Client: The target is a capsid protein from Bacilli.

Target sequence: MTIPYPEKYMKPELGIGKLANYQGVQADSLVVGVGGLGFGVGVQVTEDVATTYKDGQFYGISYAKNYVEEIPYGDVEKVGKYKEHEMVPILRKGAIWVKVDEDVLAGENAKALSTGNFGKATISSDPATTPSDTVIGTFKTTASAGNLAVLQINLP

Starting nanobody sequence: EVQLVESGGGLVQPGGSLRLSCAASGYTISDFLMGWYRQAPGKGREFVAAIHDGGSTAYADSVKGRFTISRDNSKNTVYLQMNSLRAEDTAVYYCAAMDGDGDFNIYWGQGTQVTVSS

A model of the two together, with the target as the first chain:
Amino acid sequence: MTIPYPEKYMKPELGIGKLANYQGVQADSLVVGVGGLGFGVGVQVTEDVATTYKDGQFYGISYAKNYVEEIPYGDVEKVGKYKEHEMVPILRKGAIWVKVDEDVLAGENAKALSTGNFGKATISSDPATTPSDTVIGTFKTTASAGNLAVLQINLP
Amino acid sequence: EVQLVESGGGLVQPGGSLRLSCAASGYTISDFLMGWYRQAPGKGREFVAAIHDGGSTAYADSVKGRFTISRDNSKNTVYLQMNSLRAEDTAVYYCAAMDGDGDFNIYWGQGTQVTVSS
Repeated sequence: MTIPYPEKYMKPELGIGKLANYQGVQADSLVVGVGGLGFGVGVQVTEDVATTYKDGQFYGISYAKNYVEEIPYGDVEKVGKYKEHEMVPILRKGAIWVKVDEDVLAGENAKALSTGNFGKATISSDPATTPSDTVIGTFKTTASAGNLAVLQINLP
Repeated sequence: EVQLVESGGGLVQPGGSLRLSCAASGYTISDFLMGWYRQAPGKGREFVAAIHDGGSTAYADSVKGRFTISRDNSKNTVYLQMNSLRAEDTAVYYCAAMDGDGDFNIYWGQGTQVTVSS
């Protein structure tokens, strides 16, 4: 290993909500709403606060800026979550490690899921009868369900 | 050096008004999320209000309709207009700031005391 790069040397499970690289990064700051907000999850804005994406308009992905990589044994549930009313960064443009709920391939279109995780967006060949998923970005790595993948987003 | 300095606290009777100010130095707040938090004796810090760099606002339920957060980027200052004050609003009020596209650190002021007493 000669030169470390973030996306190449971060473990997926320690890298959820971490940037995969530093190119083209843009984020916004929001206050976390009711229920808190995990790291590396889809975000929607509800009454001017950030909430886990569910069925609203995708706003971005929660960025784990000060993620602690050394977690004491027994405290796993505290990893990767912002509390209600915290000020938090939400990624709008960039490449970030996220959890996928289904198998994905590098190059595939991504959608946000109501779990806050991500999956493959399907583009309908007959939109009059079957609506297409909303594409929010592109996967840059291949991953099986339940694991981390790099997701590139570029929101307006 | 980045600093937030609150002012405008004091003693006020129930039903009265105060305006808090938070002057920022060391950086320009135009791209920052700005907010007010408060801490009563023996209690944890609680959210009061926040204002996004685009102007949208969020309020705690306990202060909606009574408090108004605003910002004046030309003066590098955030305000909290507090009307219809109640005894339960008594607390030290803290200004907080987070950069929207920088290092995303949270900066805190030293606090200003607000006391609502008859």

Consultant: All the structures and outcomes here are computed rather than measured, with each effect judged at the predicted interface.

Client: What does H52F, in the binder's CDR2, do?

Consultant: It is predicted to be damaging, so the starting design remains the incumbent. Binder H52 rests against target D28 and hydrogen bonds to it. Phenylalanine cannot make that bond and lies against target V31 and D48 instead. Elsewhere, binder S56 gains a hydrogen bond to target D48 and binder I106 meets target M87, while binder F47 loses target V31. The new contacts apparently do not make up for the lost ones.

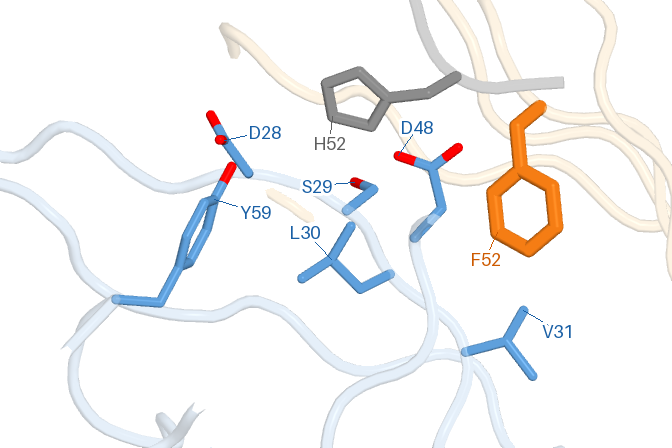
H52F is shown near target D28, V31 and D48, with the old side chain gray, the new one orange and target residues blue. Only one of the repeated predictions is pictured each time, with dashes for its possible hydrogen bonds; the discussion ignores those that don't recur across predictions.

Client: How about L33I in CDR1 together with T57N in CDR2?

Consultant: That variant is predicted to be severely damaging. Binder L33 nestles among target S29, L30, V31 and M87, whereas binder T57 only grazes target D48. The variant cannot be placed reliably on the target, so its contacts are unknown. Isoleucine branches closer to the backbone than leucine and may fit this patch poorly, but either substitution could be responsible.

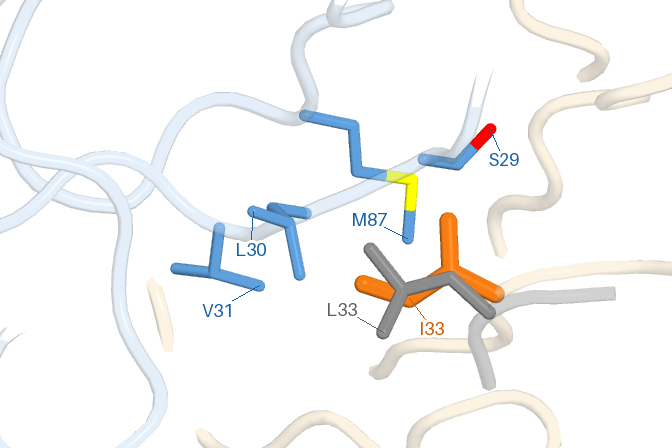
L33I is shown with target S29, L30, V31 and M87.

Client: And G35R, in CDR1?

Consultant: Heavy damage is predicted. Binder G35 sits at the fringe of target M87, and with arginine no dependable binding arrangement emerges. A long, charged side chain probably has no room beside this largely nonpolar patch.

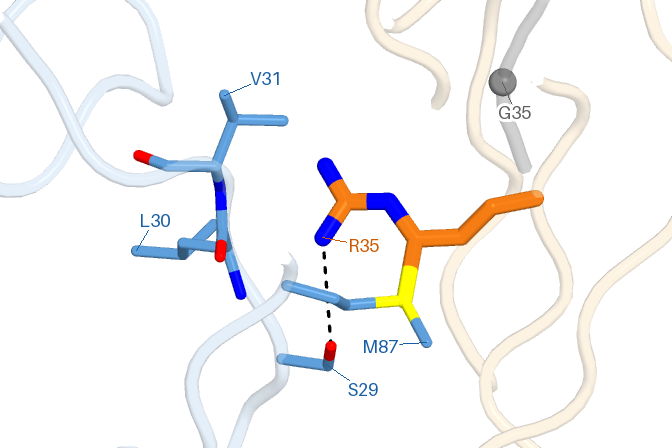
G35R is shown alongside target S29, L30, V31 and M87.

Client: What happens with L33F plus S56I in CDR2?

Consultant: The pair is predicted to be strongly damaging. It replaces the well-seated binder L33 and a serine that only skims target D48, and the resulting complex is too uncertain to interpret. An aromatic ring may be too bulky beside target V31 and M87, though its effect cannot be separated from that of S56I.

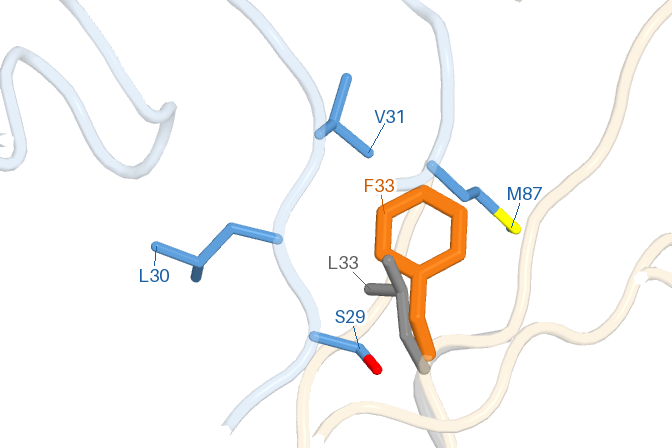
L33F is overlaid on the incumbent's pose, with target S29, L30, V31 and M87.

Client: What about F104L, in CDR3?

Consultant: It is predicted to be tolerated, leaving the design about level with the incumbent, which stays. Binder F104 lies against target A27, Y63 and P89. Leucine keeps Y63 and P89, gives up A27, and reaches target K65 with both packing and a backbone hydrogen bond. Binder I106 also picks up target M87. This suggests that a nonpolar side chain can serve here without being aromatic.

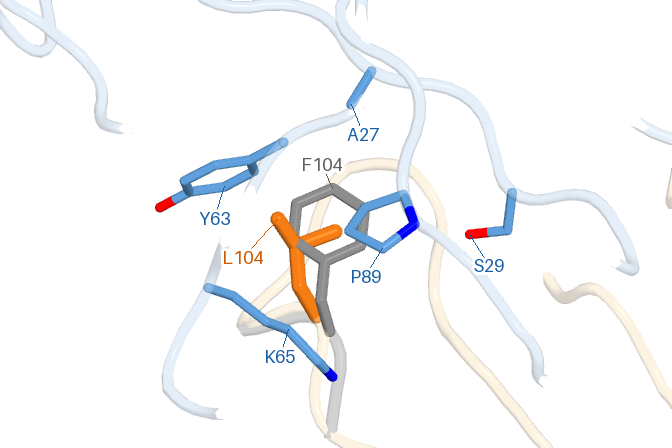
F104L is shown among target A27, Y63, K65 and P89.

Client: Back in CDR2, how does H52L fare?

Consultant: This substitution is predicted to be damaging. Leucine touches target L30 but gives up the histidine's hydrogen bond and packing with target D28. Both phenylalanine and leucine find other contacts yet do worse, which points to the value of a polar partner for that aspartate.

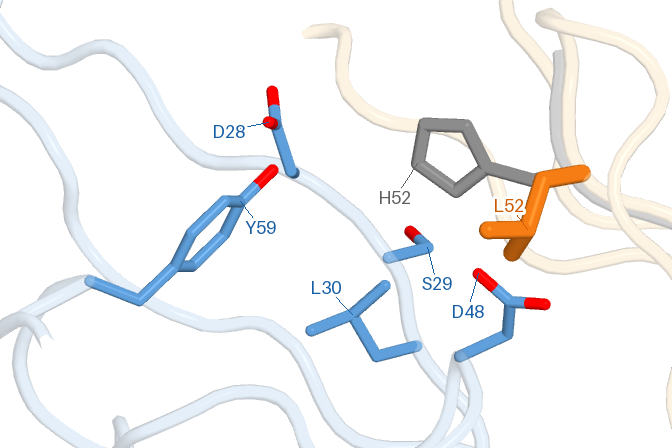
H52L is shown near target D28, L30 and D48.

Client: What if CDR1 takes both L33Q and M34I?

Consultant: Together they are predicted to be highly damaging. In the incumbent, binder M34 has only marginal contact with target M87, while binder L33 is closely engaged. The variant has no trustworthy placement. Glutamine's polar amide would plausibly suit target L30, V31 and M87 less well than leucine does, but M34I may contribute too.

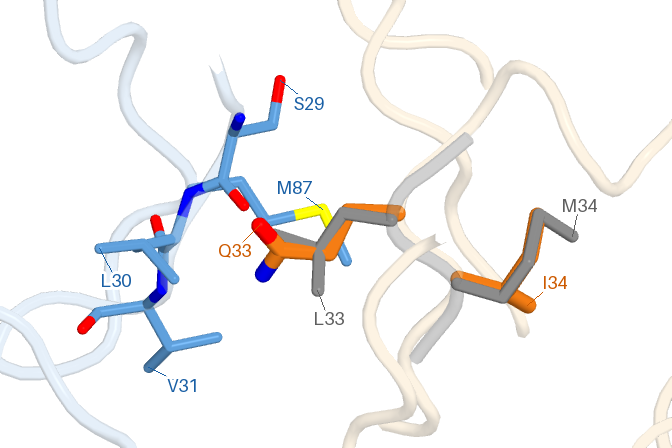
L33Q and M34I are overlaid on the incumbent's pose, beside target S29, L30, V31 and M87.

Client: And L33V combined with F104M?

Consultant: The combination is predicted to be severely damaging, and its position on the target is unresolved. Valine may be too short to cover the target surface around V31 and M87, while methionine may sit less firmly against target Y63 and P89. Every variant altering binder L33 does badly, but each carries a second substitution, so the case for leucine is circumstantial.

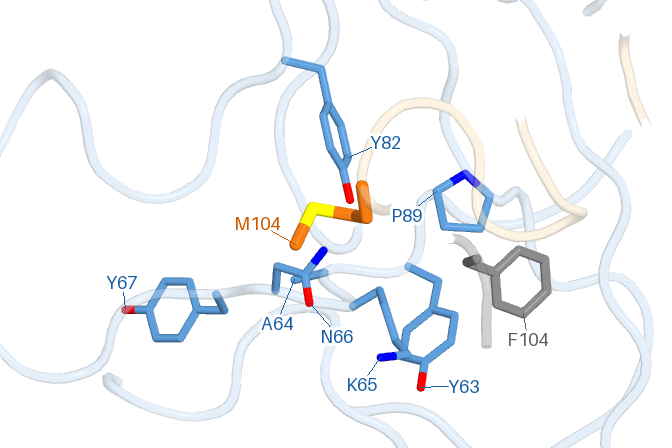
F104M is overlaid on the incumbent's pose, near target Y63, K65 and P89.

Client: What does A96P do at the base of CDR3?

Consultant: It is predicted to be very damaging. The small methyl group of binder A96 tucks against target M87, and with proline there is no credible complex to compare. Proline restricts the backbone and removes its amide hydrogen, so it may distort the strand leading into the loop.

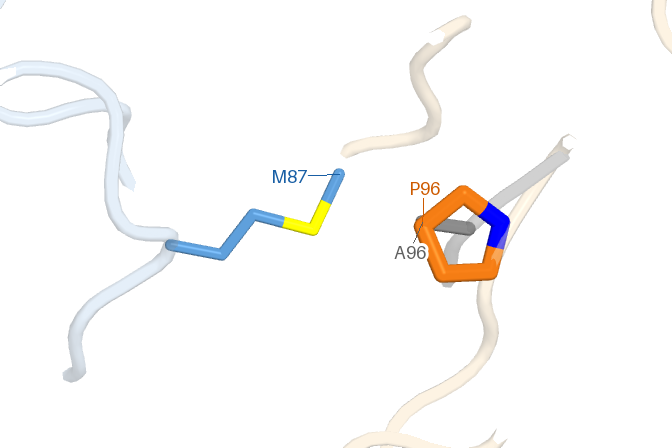
A96P is overlaid on the incumbent's pose, next to target M87.

Client: Further along CDR3, what about G100F?

Consultant: The prediction is that it is strongly damaging. Binder G100 only brushes target A27, D28 and S29, and the variant's contacts cannot be established. Such faint starting contacts explain little, although a large ring might crowd the target or reshape the loop.

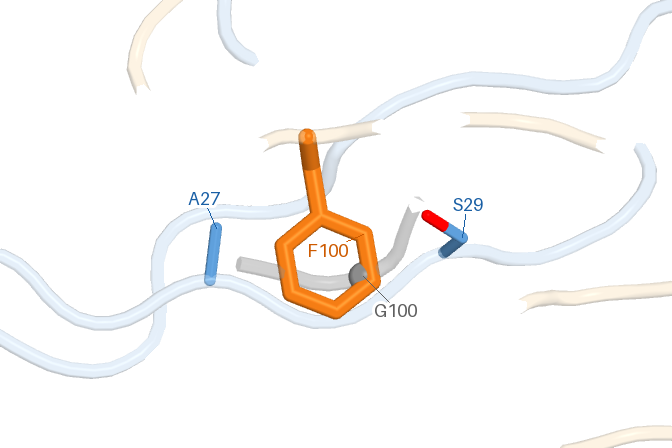
G100F is overlaid on the incumbent's pose, with target A27 and S29.

Client: How do A96Y and D99N, both in CDR3, fare together?

Consultant: They are predicted to be severely damaging, with no reliable fit to the target. Tyrosine may overfill the space where binder A96 meets target M87. Binder D99 makes a backbone hydrogen bond to target S29, which asparagine could in principle keep, though losing the charge might alter the loop. Neither substitution can be blamed alone.

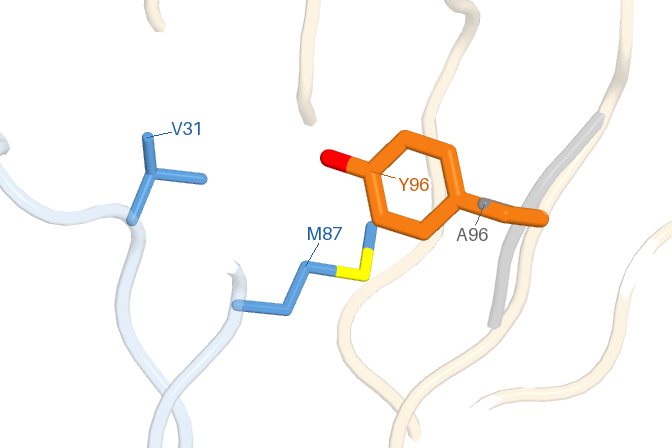
A96Y is overlaid on the incumbent's pose, beside target V31 and M87.

Client: What about M98I in the same loop?

Consultant: That substitution is predicted to be highly damaging. Binder M98 stretches across target S29, M87, V88 and P89, whereas the isoleucine variant finds no convincing placement. Both residues are hydrophobic, so methionine's reach and flexibility are probably what this surface favors.

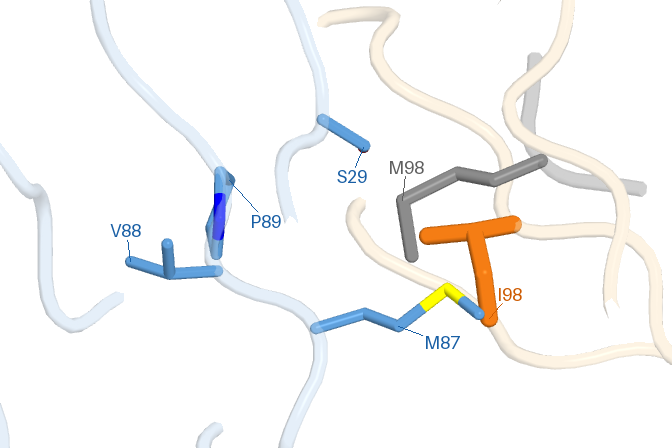
M98I is shown with target S29, M87, V88 and P89.

Client: And A58V, in CDR2?

Consultant: It is predicted to be advantageous, and this variant becomes the incumbent. Binder A58 hardly reaches target V49, while valine settles against it, plausibly filling a small nonpolar gap. Binder N105 also gains a hydrogen bond to target K65, and binder F47 loses contact with target V31, so the effect may not be purely local.

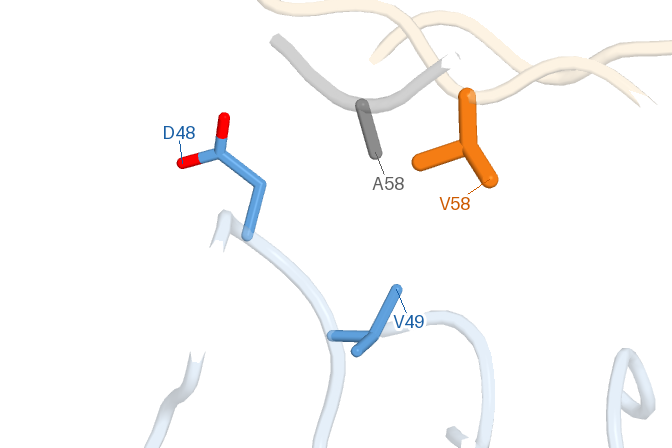
A58V is shown beside target D48 and V49.

Client: On that background, what do M34R in CDR1 and G100T in CDR3 do?

Consultant: The pair is predicted to be advantageous, and both join A58V in the incumbent. Their own contacts do not explain why. Binder R34, like the methionine, only grazes target M87, and binder T100 skims target A27 and S29, dropping glycine's faint contact with D28.

The larger changes lie elsewhere. Binder F47 regains target V31, and binder H52 picks up the hydrogen bond and packing with target D28 also seen in the starting design, while binder N105 loses its bond to target K65. The nanobody may be seated a little differently, but neither substitution can take the credit alone. Glycine is evidently not essential at binder position 100, so phenylalanine's trouble there more likely reflects its bulk.

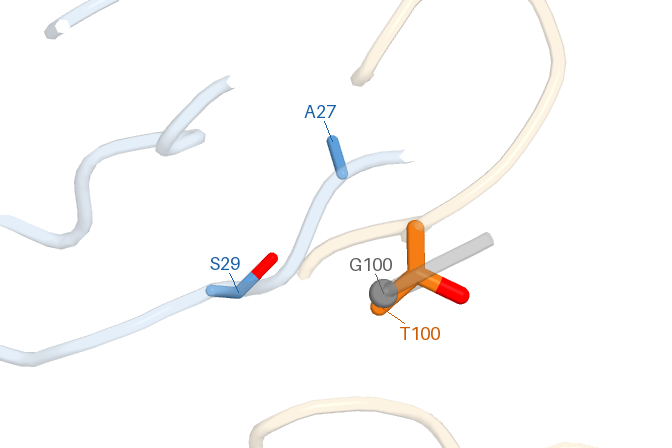
G100T is shown near target A27 and S29.

Client: What happens if V58A now restores the alanine in CDR2?

Consultant: The reversal is predicted to be damaging, so the incumbent keeps valine. Binder V58 now presses against target D48 and V49, while alanine retains only a glancing contact with V49. Valine thus does better than alanine on two backgrounds, which supports the idea that its extra packing matters.

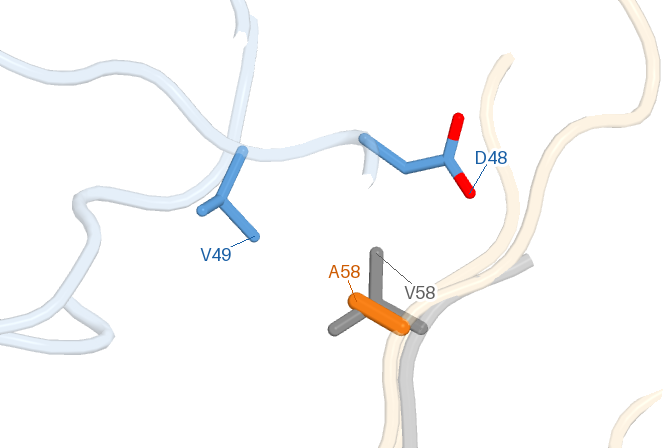
V58A is shown with target D48 and V49.

Client: Which design comes out best overall?

Consultant: The one carrying M34R, A58V and G100T. It is predicted to be far better than the starting design, and its interface is modelled with confidence.

Final sequence: EVQLVESGGGLVQPGGSLRLSCAASGYTISDFLRGWYRQAPGKGREFVAAIHDGGSTVYADSVKGRFTISRDNSKNTVYLQMNSLRAEDTAVYYCAAMDTDGDFNIYWGQGTQVTVSS

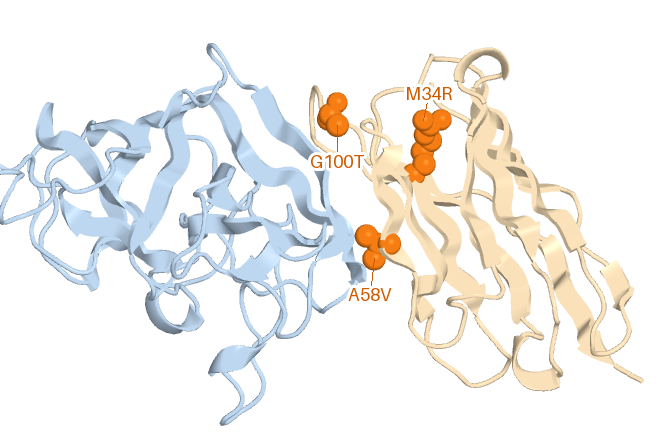
The whole final complex is shown with the target pale blue, the binder pale orange and the side chains that differ from the start as orange spheres.

Client: So what does this target want from a binder?

Consultant: The predictions favor closely fitted nonpolar side chains over the target's strands. Binder L33, a small A96 and a flexible M98 gather around target M87. Binder F104 covers target Y63 and P89, where leucine serves about equally, and valine at binder position 58 reaches target D48 and V49. From the binder's framework, F47 lies against target V31 and H85, and Y37 hydrogen bonds to the backbone of that same histidine.

Target D28 appears to prefer a hydrogen-bonding partner, which binder H52 supplies. Binder D53 places a like charge near that aspartate, but no variant tests whether this is costly. Binder R34 and T100 are favored as a pair, possibly through indirect effects.

On the binder, the predictions argue against nonpolar replacements for H52, arginine at 35, proline and probably bulky residues at 96, isoleucine at 98 and phenylalanine at 100. More tentatively, they favor leaving L33 alone.